# Substitutions in a minibinder against a DksA/TraR zinc finger protein

The target was a zinc finger DksA/TraR C4-type domain-containing protein from Campylobacterales.

Target sequence: MYKKEQLSIQTQLTQELAFVNAYIDKVESYSAITAPESSLGTILSEQTPSDLELKRSYVKKRKLLLFLGKLPDVKSFLCTSCKEIIDLERLLLMPKASYCTTCASN

Starting binder: SILNRILIFFLLAILLDDEDEEDEDEEGDDEYDSHYLSNLRRLRDLLREEIRESGGSRRRMYRRRLDQVQRKIDIVERRRRRRRQ

This is the structural model for those sequences.
Amino acid sequence: MYKKEQLSIQTQLTQELAFVNAYIDKVESYSAITAPESSLGTILSEQTPSDLELKRSYVKKRKLLLFLGKLPDVKSFLCTSCKEIIDLERLLLMPKASYCTTCASN
Amino acid sequence: SILNRILIFFLLAILLDDEDEEDEDEEGDDEYDSHYLSNLRRLRDLLREEIRESGGSRRRMYRRRLDQVQRKIDIVERRRRRRRQ
Repeated sequence: MYKKEQLSIQTQLTQELAFVNAYIDKVESYSAITAPESSLGTILSEQTPSDLELKRSYVKKRKLLLFLGKLPDVKSFLCTSCKEIIDLERLLLMPKASYCTTCASN
Repeated sequence: SILNRILIFFLLAILLDDEDEEDEDEEGDDEYDSHYLSNLRRLRDLLREEIRESGGSRRRMYRRRLDQVQRKIDIVERRRRRRRQ
């Protein structure tokens, strides 16, 4: 029976999502304060580090939301045929996939 | 256990799903690095446990990931130590 461990994992992932949301809010707040008004000067240094970190953080948030949505049904992570965990890229494109990429192509 | 395998899958996906990349350049926020390091250490402990319970190719895959996790831990610890100087 995994109800205690399932709850512990859900709590951990919820805390991680909260950390990611707070980080996104912090980084976006700094960008809003520093950039818009003074379009003078630094208009074109390439992408700032915060742009890349925001992109990575939104990807992490999407992964967290996927996992939290599927966690109540642990079997939804598993390929129906081989019982291995379905690859993440497939789950991100097809959240309701029942077969891993290998088994789906057979 | 299956829940531990799912947690390992998740932590690998968010902690080591590079783009590899990373930077030991040191910019960055020490609070973020402290949080990241805590997650890496938890992933390390989970991998050690699953290696004991696994055999064959799964155990070899987890050993490779464990080595990868330890290298990341070392990099982040070094970066934090540098900031404190």

All structures here were modeled, so every effect on binding should be read as a prediction, not a measurement.

## 1. Binder Ile6 and His35

With alanine in place of Ile6 and arginine in place of His35, the first variant was predicted to bind more weakly than the starting design, which remained the reference. The small alanine kept the target's Phe77 and touched Phe67, but lost Val74. Arginine retained packing on the target's Phe19 while giving up histidine's hydrogen bond to Glu16. Either substitution could have contributed.

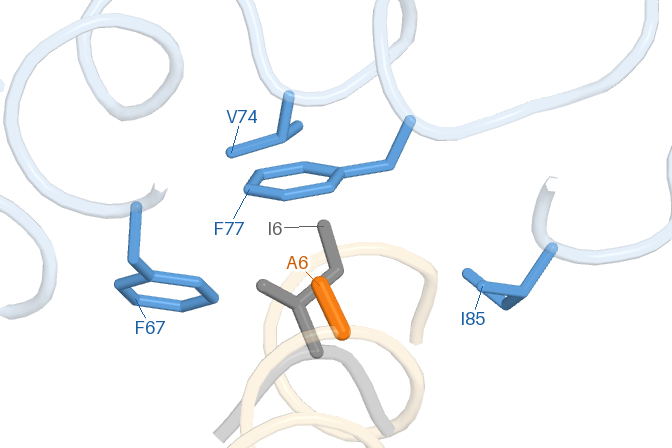
Alanine in place of Ile6 near Phe67, Val74 and Phe77, with the old side chain gray, the new one orange and target residues blue. Here and below, any dashes link polar atoms that lie close in one sampled model; only those that persist from model to model count as bonds in the text.

## 2. Binder Ile2 and Leu11

Methionine in place of Ile2, with isoleucine in place of Leu11, was computed to be unfavorable. Near the start of the binder's first helix, Ile2 had rested against the target's Tyr2, Val74 and Leu78; methionine kept only Leu78. Position 11 lost just a faint contact with the target's Gln12, making position 2 the likelier, though unproven, cause.

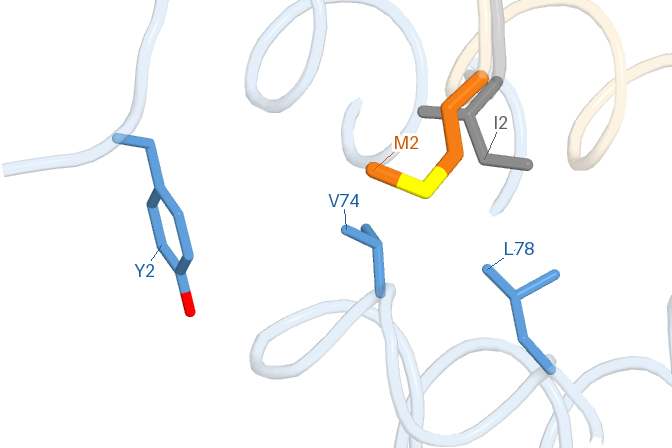
Methionine in place of Ile2, with target Tyr2, Val74 and Leu78.

## 3. Binder Glu31

Isoleucine in place of Glu31 came out level in the prediction and was not kept. This second-helix glutamate had only grazed the target's Lys26, and isoleucine found no steady partner, so the charge seemed dispensable.

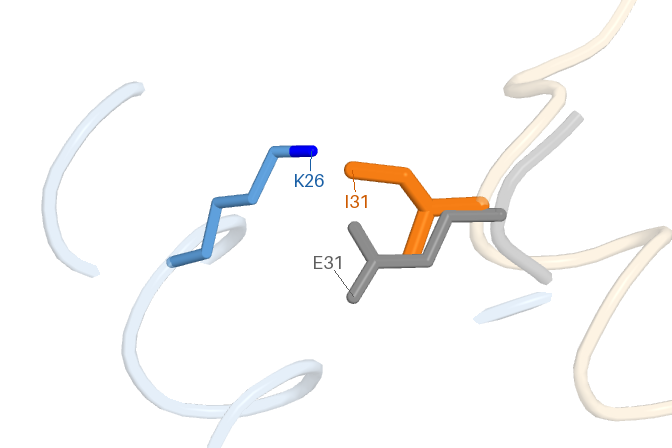
Isoleucine in place of Glu31, with target Lys26.

## 4. Binder Leu3 and His35

A variant with arginine in place of both Leu3 and His35 came out behind in the prediction. Leu3 had nestled among the target's Tyr2, Glu5, Gln6, Ile9 and Val74. Arginine kept only Glu5 and added a hydrogen bond to Ser8, probably a poor trade for hydrophobic packing. Arg35 formed a salt bridge with the target's Glu16, but that did not rescue the pair.

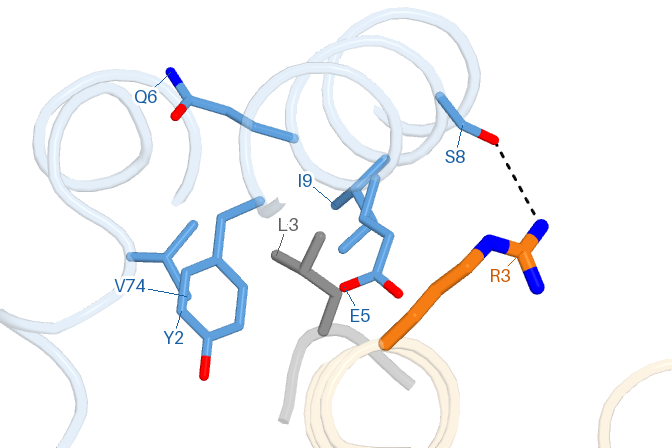
Arginine in place of Leu3, with target Glu5, Ser8, Ile9 and Val74.

## 5. Binder Ile14

Aspartate in place of Ile14 was predicted to bind more weakly. Isoleucine, in the first helix, had lain against the target's Glu16, Lys60 and Lys63. Aspartate paired with Lys60 but lost Lys63 and brought its negative charge close to Glu16. Repulsion and reduced nonpolar contact plausibly outweighed the new salt bridge.

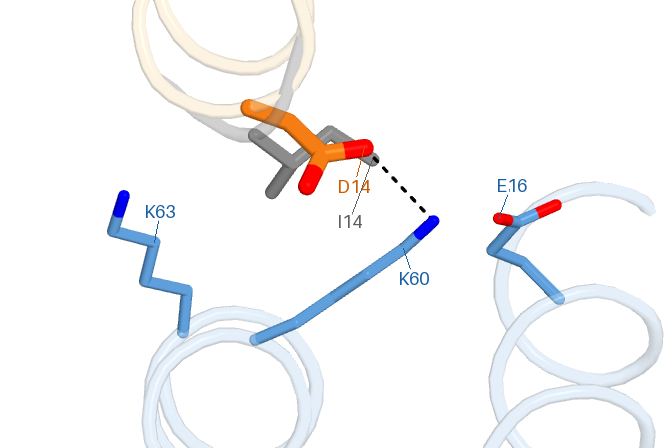
Aspartate in place of Ile14, with target Glu16, Lys60 and Lys63.

## 6. Binder Glu21 and Glu31

Histidine in place of Glu21 and tyrosine in place of Glu31 left predicted binding about the same, and neither was retained. Loop position 21 merely brushed the target's Arg56 before and after. The tyrosine reached the target's Phe19, but the pair showed no net benefit from this aromatic contact.

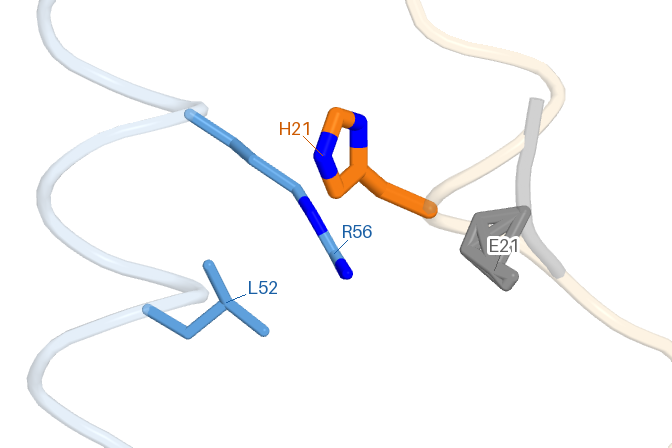
Histidine in place of Glu21, with target Leu52 and Arg56.

## 7. Binder His35

On its own, arginine in place of His35 was computed to be unfavorable. Packing on the target's Phe19 survived, but the hydrogen bond and packing with Glu16 disappeared, as did the bridge from binder Asp29 to target Lys26. The compact histidine ring apparently suited this site better than a long cation, which may partly explain variants 1 and 4.

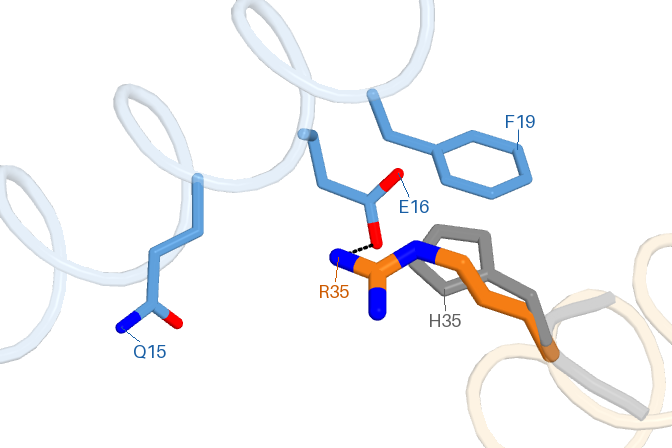
Arginine in place of His35, with target Gln15, Glu16 and Phe19.

## 8. Binder Ile14

With leucine in place of Ile14, the binder was predicted to bind more tightly and became the new reference. The side chain kept the target's Lys60 and Lys63 while exchanging Glu16 for Leu64. Leucine branches farther from the backbone than isoleucine, which may have let it reach this hydrophobic partner. The gain came despite binder Asp17 now lying near the target's like-charged Glu89.

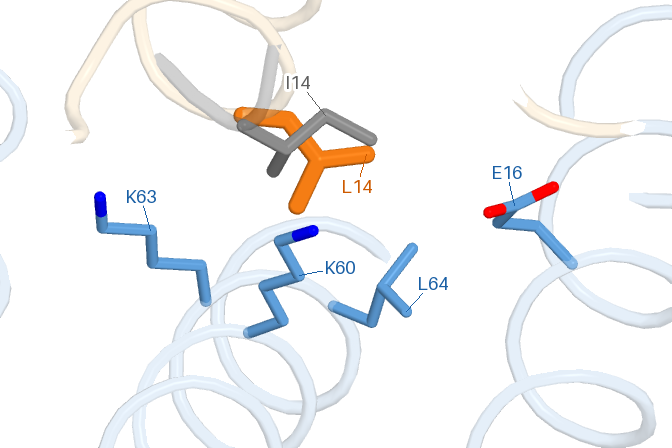
Leucine in place of Ile14, with target Glu16, Lys60, Lys63 and Leu64.

## 9. Binder Ile8 and Glu21

Valine in place of Ile8, together with leucine in place of Glu21, came out ahead in the prediction, and both joined Leu14 in the reference. Neither position touched the target consistently before or after, so the contacts explained neither the gain nor which substitution produced it.

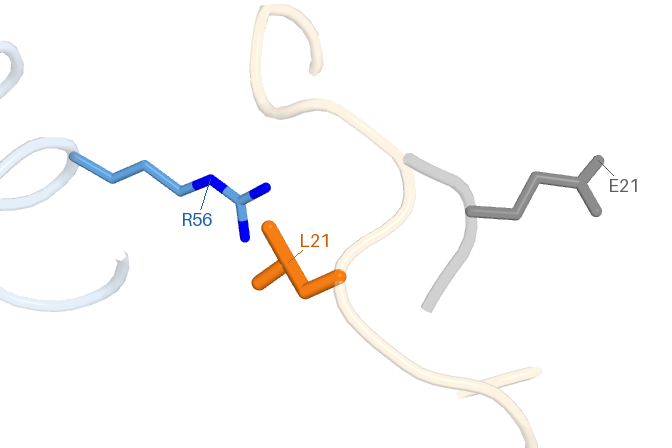
Leucine in place of Glu21 near target Arg56, with the old binder laid onto the new pose.

## 10. Binder Phe9

Predicted binding was essentially unchanged with isoleucine in place of Phe9, and the reference stood. The ring had covered the target's Ile85, Asp87 and Leu88, whereas isoleucine reached only Ile85. Binder Ile2 also picked up Ile85, perhaps compensating for the smaller side chain.

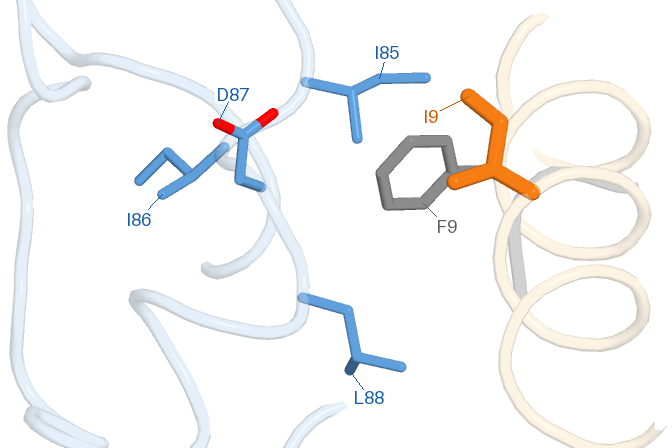
Isoleucine in place of Phe9, with target Ile85, Asp87 and Leu88.

## 11. Binder Asn39

Lysine in place of Asn39 came out behind in the prediction. A second-helix hydrogen bond to the target's Glu16 became a salt bridge. Charge pairing need not help: lysine's flexibility and the cost of stripping water from its charge may have favored the short, neutral amide.

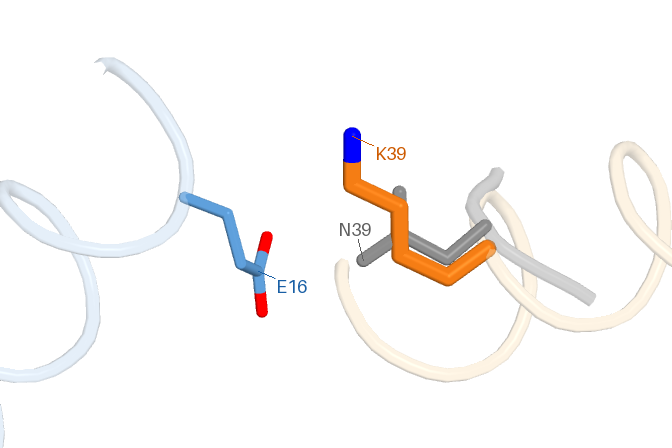
Lysine in place of Asn39, with target Glu16.

## 12. Binder Asp29

The variant with glutamate in place of Asp29 was predicted to bind more weakly. The loop aspartate had formed a salt bridge with the target's Lys26, which glutamate scarcely reached. With the charge unchanged, the extra methylene probably misplaced the carboxylate.

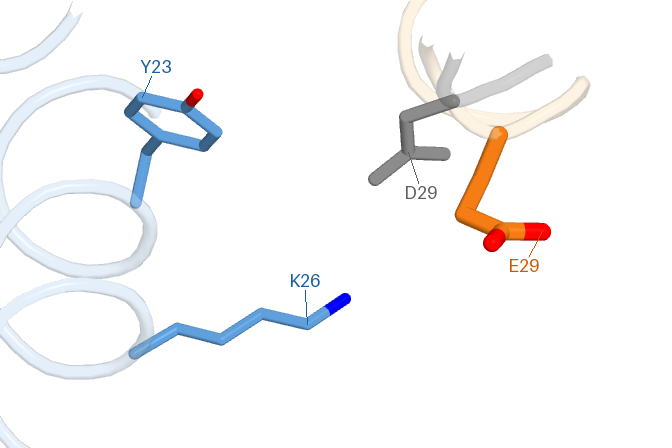
Glutamate in place of Asp29, with target Tyr23 and Lys26.

## 13. Binder Phe10

Glycine in place of Phe10 was computed to be strongly unfavorable. The ring had sat among the target's Leu13, Lys63, Leu64, Phe67 and Leu88; glycine left only a glancing contact with Phe67. Removing the side chain probably emptied a hydrophobic site, and glycine may also have loosened the first helix.

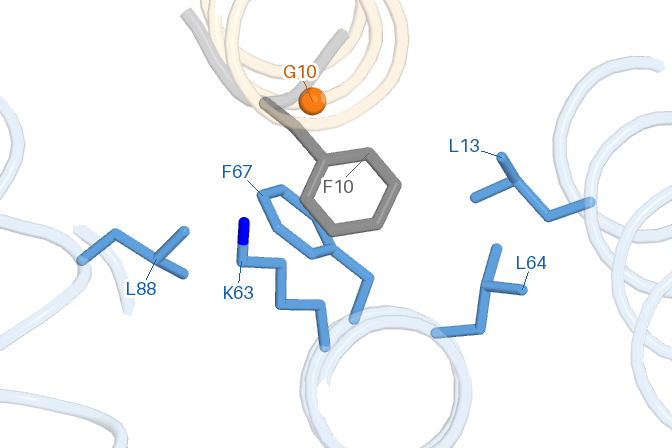
Glycine in place of Phe10, with target Leu13, Lys63, Leu64, Phe67 and Leu88.

## 14. Binder Leu7 and Arg42

Methionine in place of Leu7, combined with glutamate in place of Arg42, came out far behind in the prediction. Methionine kept the target's Ile9 and added Gln12, while glutamate turned arginine's faint contact with Gln12 into a hydrogen bond. These apparent gains did not explain the result, though packing also shifted around binder Ile6 and Phe9.

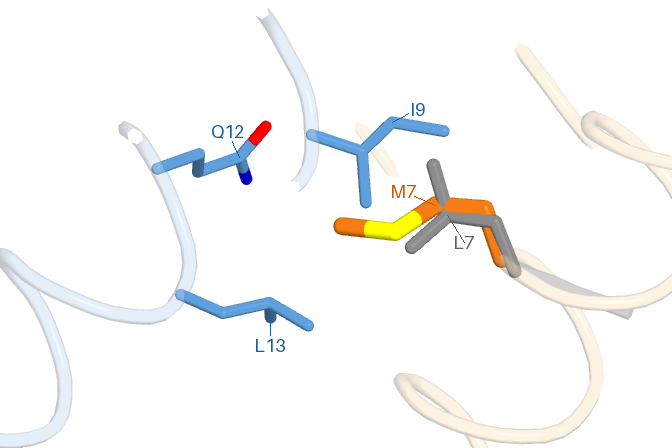
Methionine in place of Leu7, with target Ile9, Gln12 and Leu13.

## 15. Binder Arg42

With leucine in place of Arg42 alone, the binder was predicted to bind much more weakly. Both side chains only skimmed the target's Gln12, so direct contacts offered little explanation. Arginine's charge or a role in the binder's own fold may have mattered, both here and in variant 14.

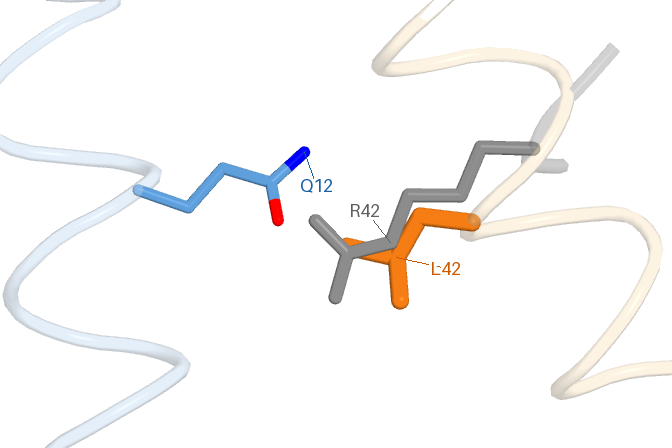
Leucine in place of Arg42, with target Gln12.

## 16. Binder Leu3 and Asn39

Asparagine in place of Leu3 and tyrosine in place of Asn39 were together computed to be very unfavorable. The polar asparagine hardly engaged the target's Glu5, Gln6, Ile9 and Val74, where leucine had packed. Tyrosine lost the hydrogen bond to the target's Glu16 and found no replacement. The two losses could not be weighed separately.

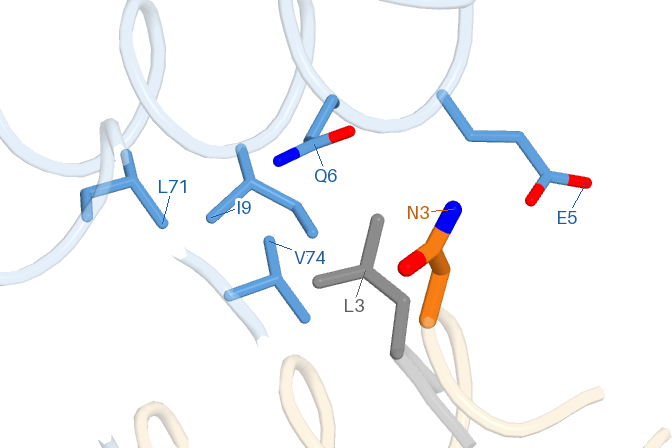
Asparagine in place of Leu3, with target Glu5, Gln6, Ile9 and Val74.

## 17. Binder Asp18

Leucine in place of Asp18 came out behind in the prediction. This loop position lost only a marginal contact with the target's Arg56. However, neighboring binder Asp17 also lost its salt bridge to the target's Lys63, suggesting an indirect effect through local shape.

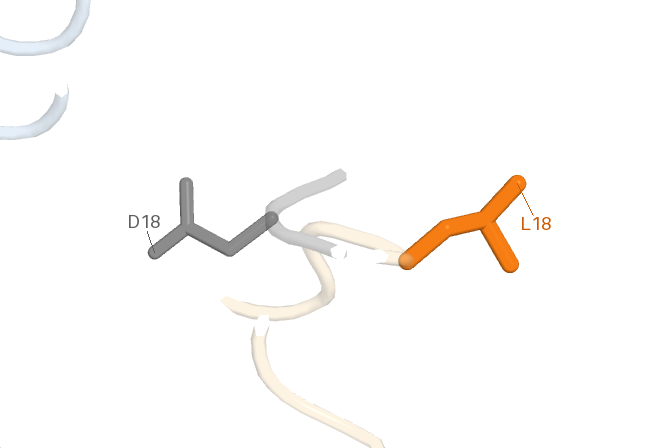
Leucine in place of Asp18, with the old binder laid onto the new pose and no target residue close enough to draw.

## 18. Binder Leu14

Lysine in place of Leu14 was predicted to bind far more weakly. Leucine had fitted against the target's Lys60, Lys63 and Leu64, but the variant could not be placed reliably, leaving its contacts uncertain. A positive charge beside two target lysines plausibly caused repulsion.

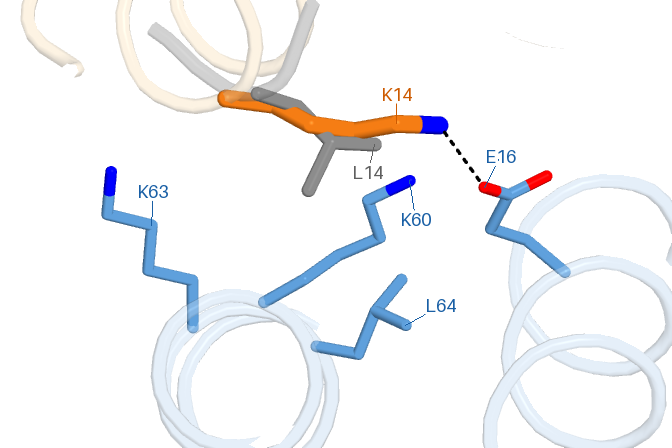
Lysine in place of Leu14, with target Glu16, Lys60, Lys63 and Leu64.

## 19. Binder Phe10

Valine in place of Phe10 came out roughly even in the prediction and was not adopted. It kept the target's Leu13 and Phe67 while losing Lys63, Leu64 and Leu88. Set beside glycine, this suggested that the site needed a hydrophobic side chain, though not necessarily a ring.

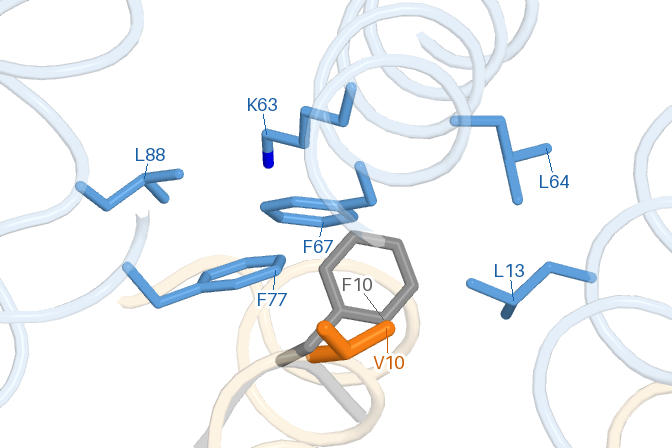
Valine in place of Phe10, with target Leu13, Leu64, Phe67 and Leu88.

## What the predictions favored

The best design was variant 9, carrying Val8, Leu14 and Leu21. It was predicted to bind much more tightly than the start, with a confidently modeled interface.

Final binder: SILNRILVFFLLALLLDDEDLEDEDEEGDDEYDSHYLSNLRRLRDLLREEIRESGGSRRRMYRRRLDQVQRKIDIVERRRRRRRQ

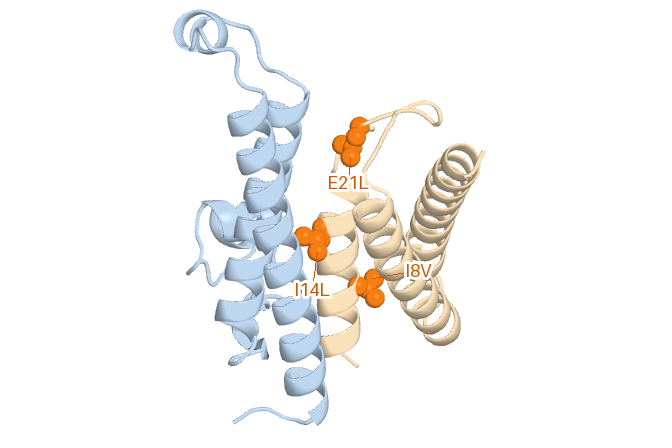
The final complex, with the target pale blue, the binder pale orange and side chains that differ from the start as orange spheres.

The predictions favored a hydrophobic face on the binder's first helix: leucine at 14 against the target's Leu64 and neighboring lysines, and phenylalanine or valine at 10 against Leu13 and Phe67. Binder position 9 tolerated phenylalanine or isoleucine. Ile2, Leu3 and Ile6 extended this face, although they were only changed in pairs with other positions.

Among the binder's polar residues, the predictions preferred His35 and Asn39 for hydrogen bonding to the target's Glu16, and the short Asp29 for pairing with Lys26. Binder Arg42 and Asp18 were also worth keeping despite sparse contacts.

The substitutions to avoid, by these predictions, were either charge at binder position 14, glycine at 10, long cations at 35 or 39, and probably polar residues at 3.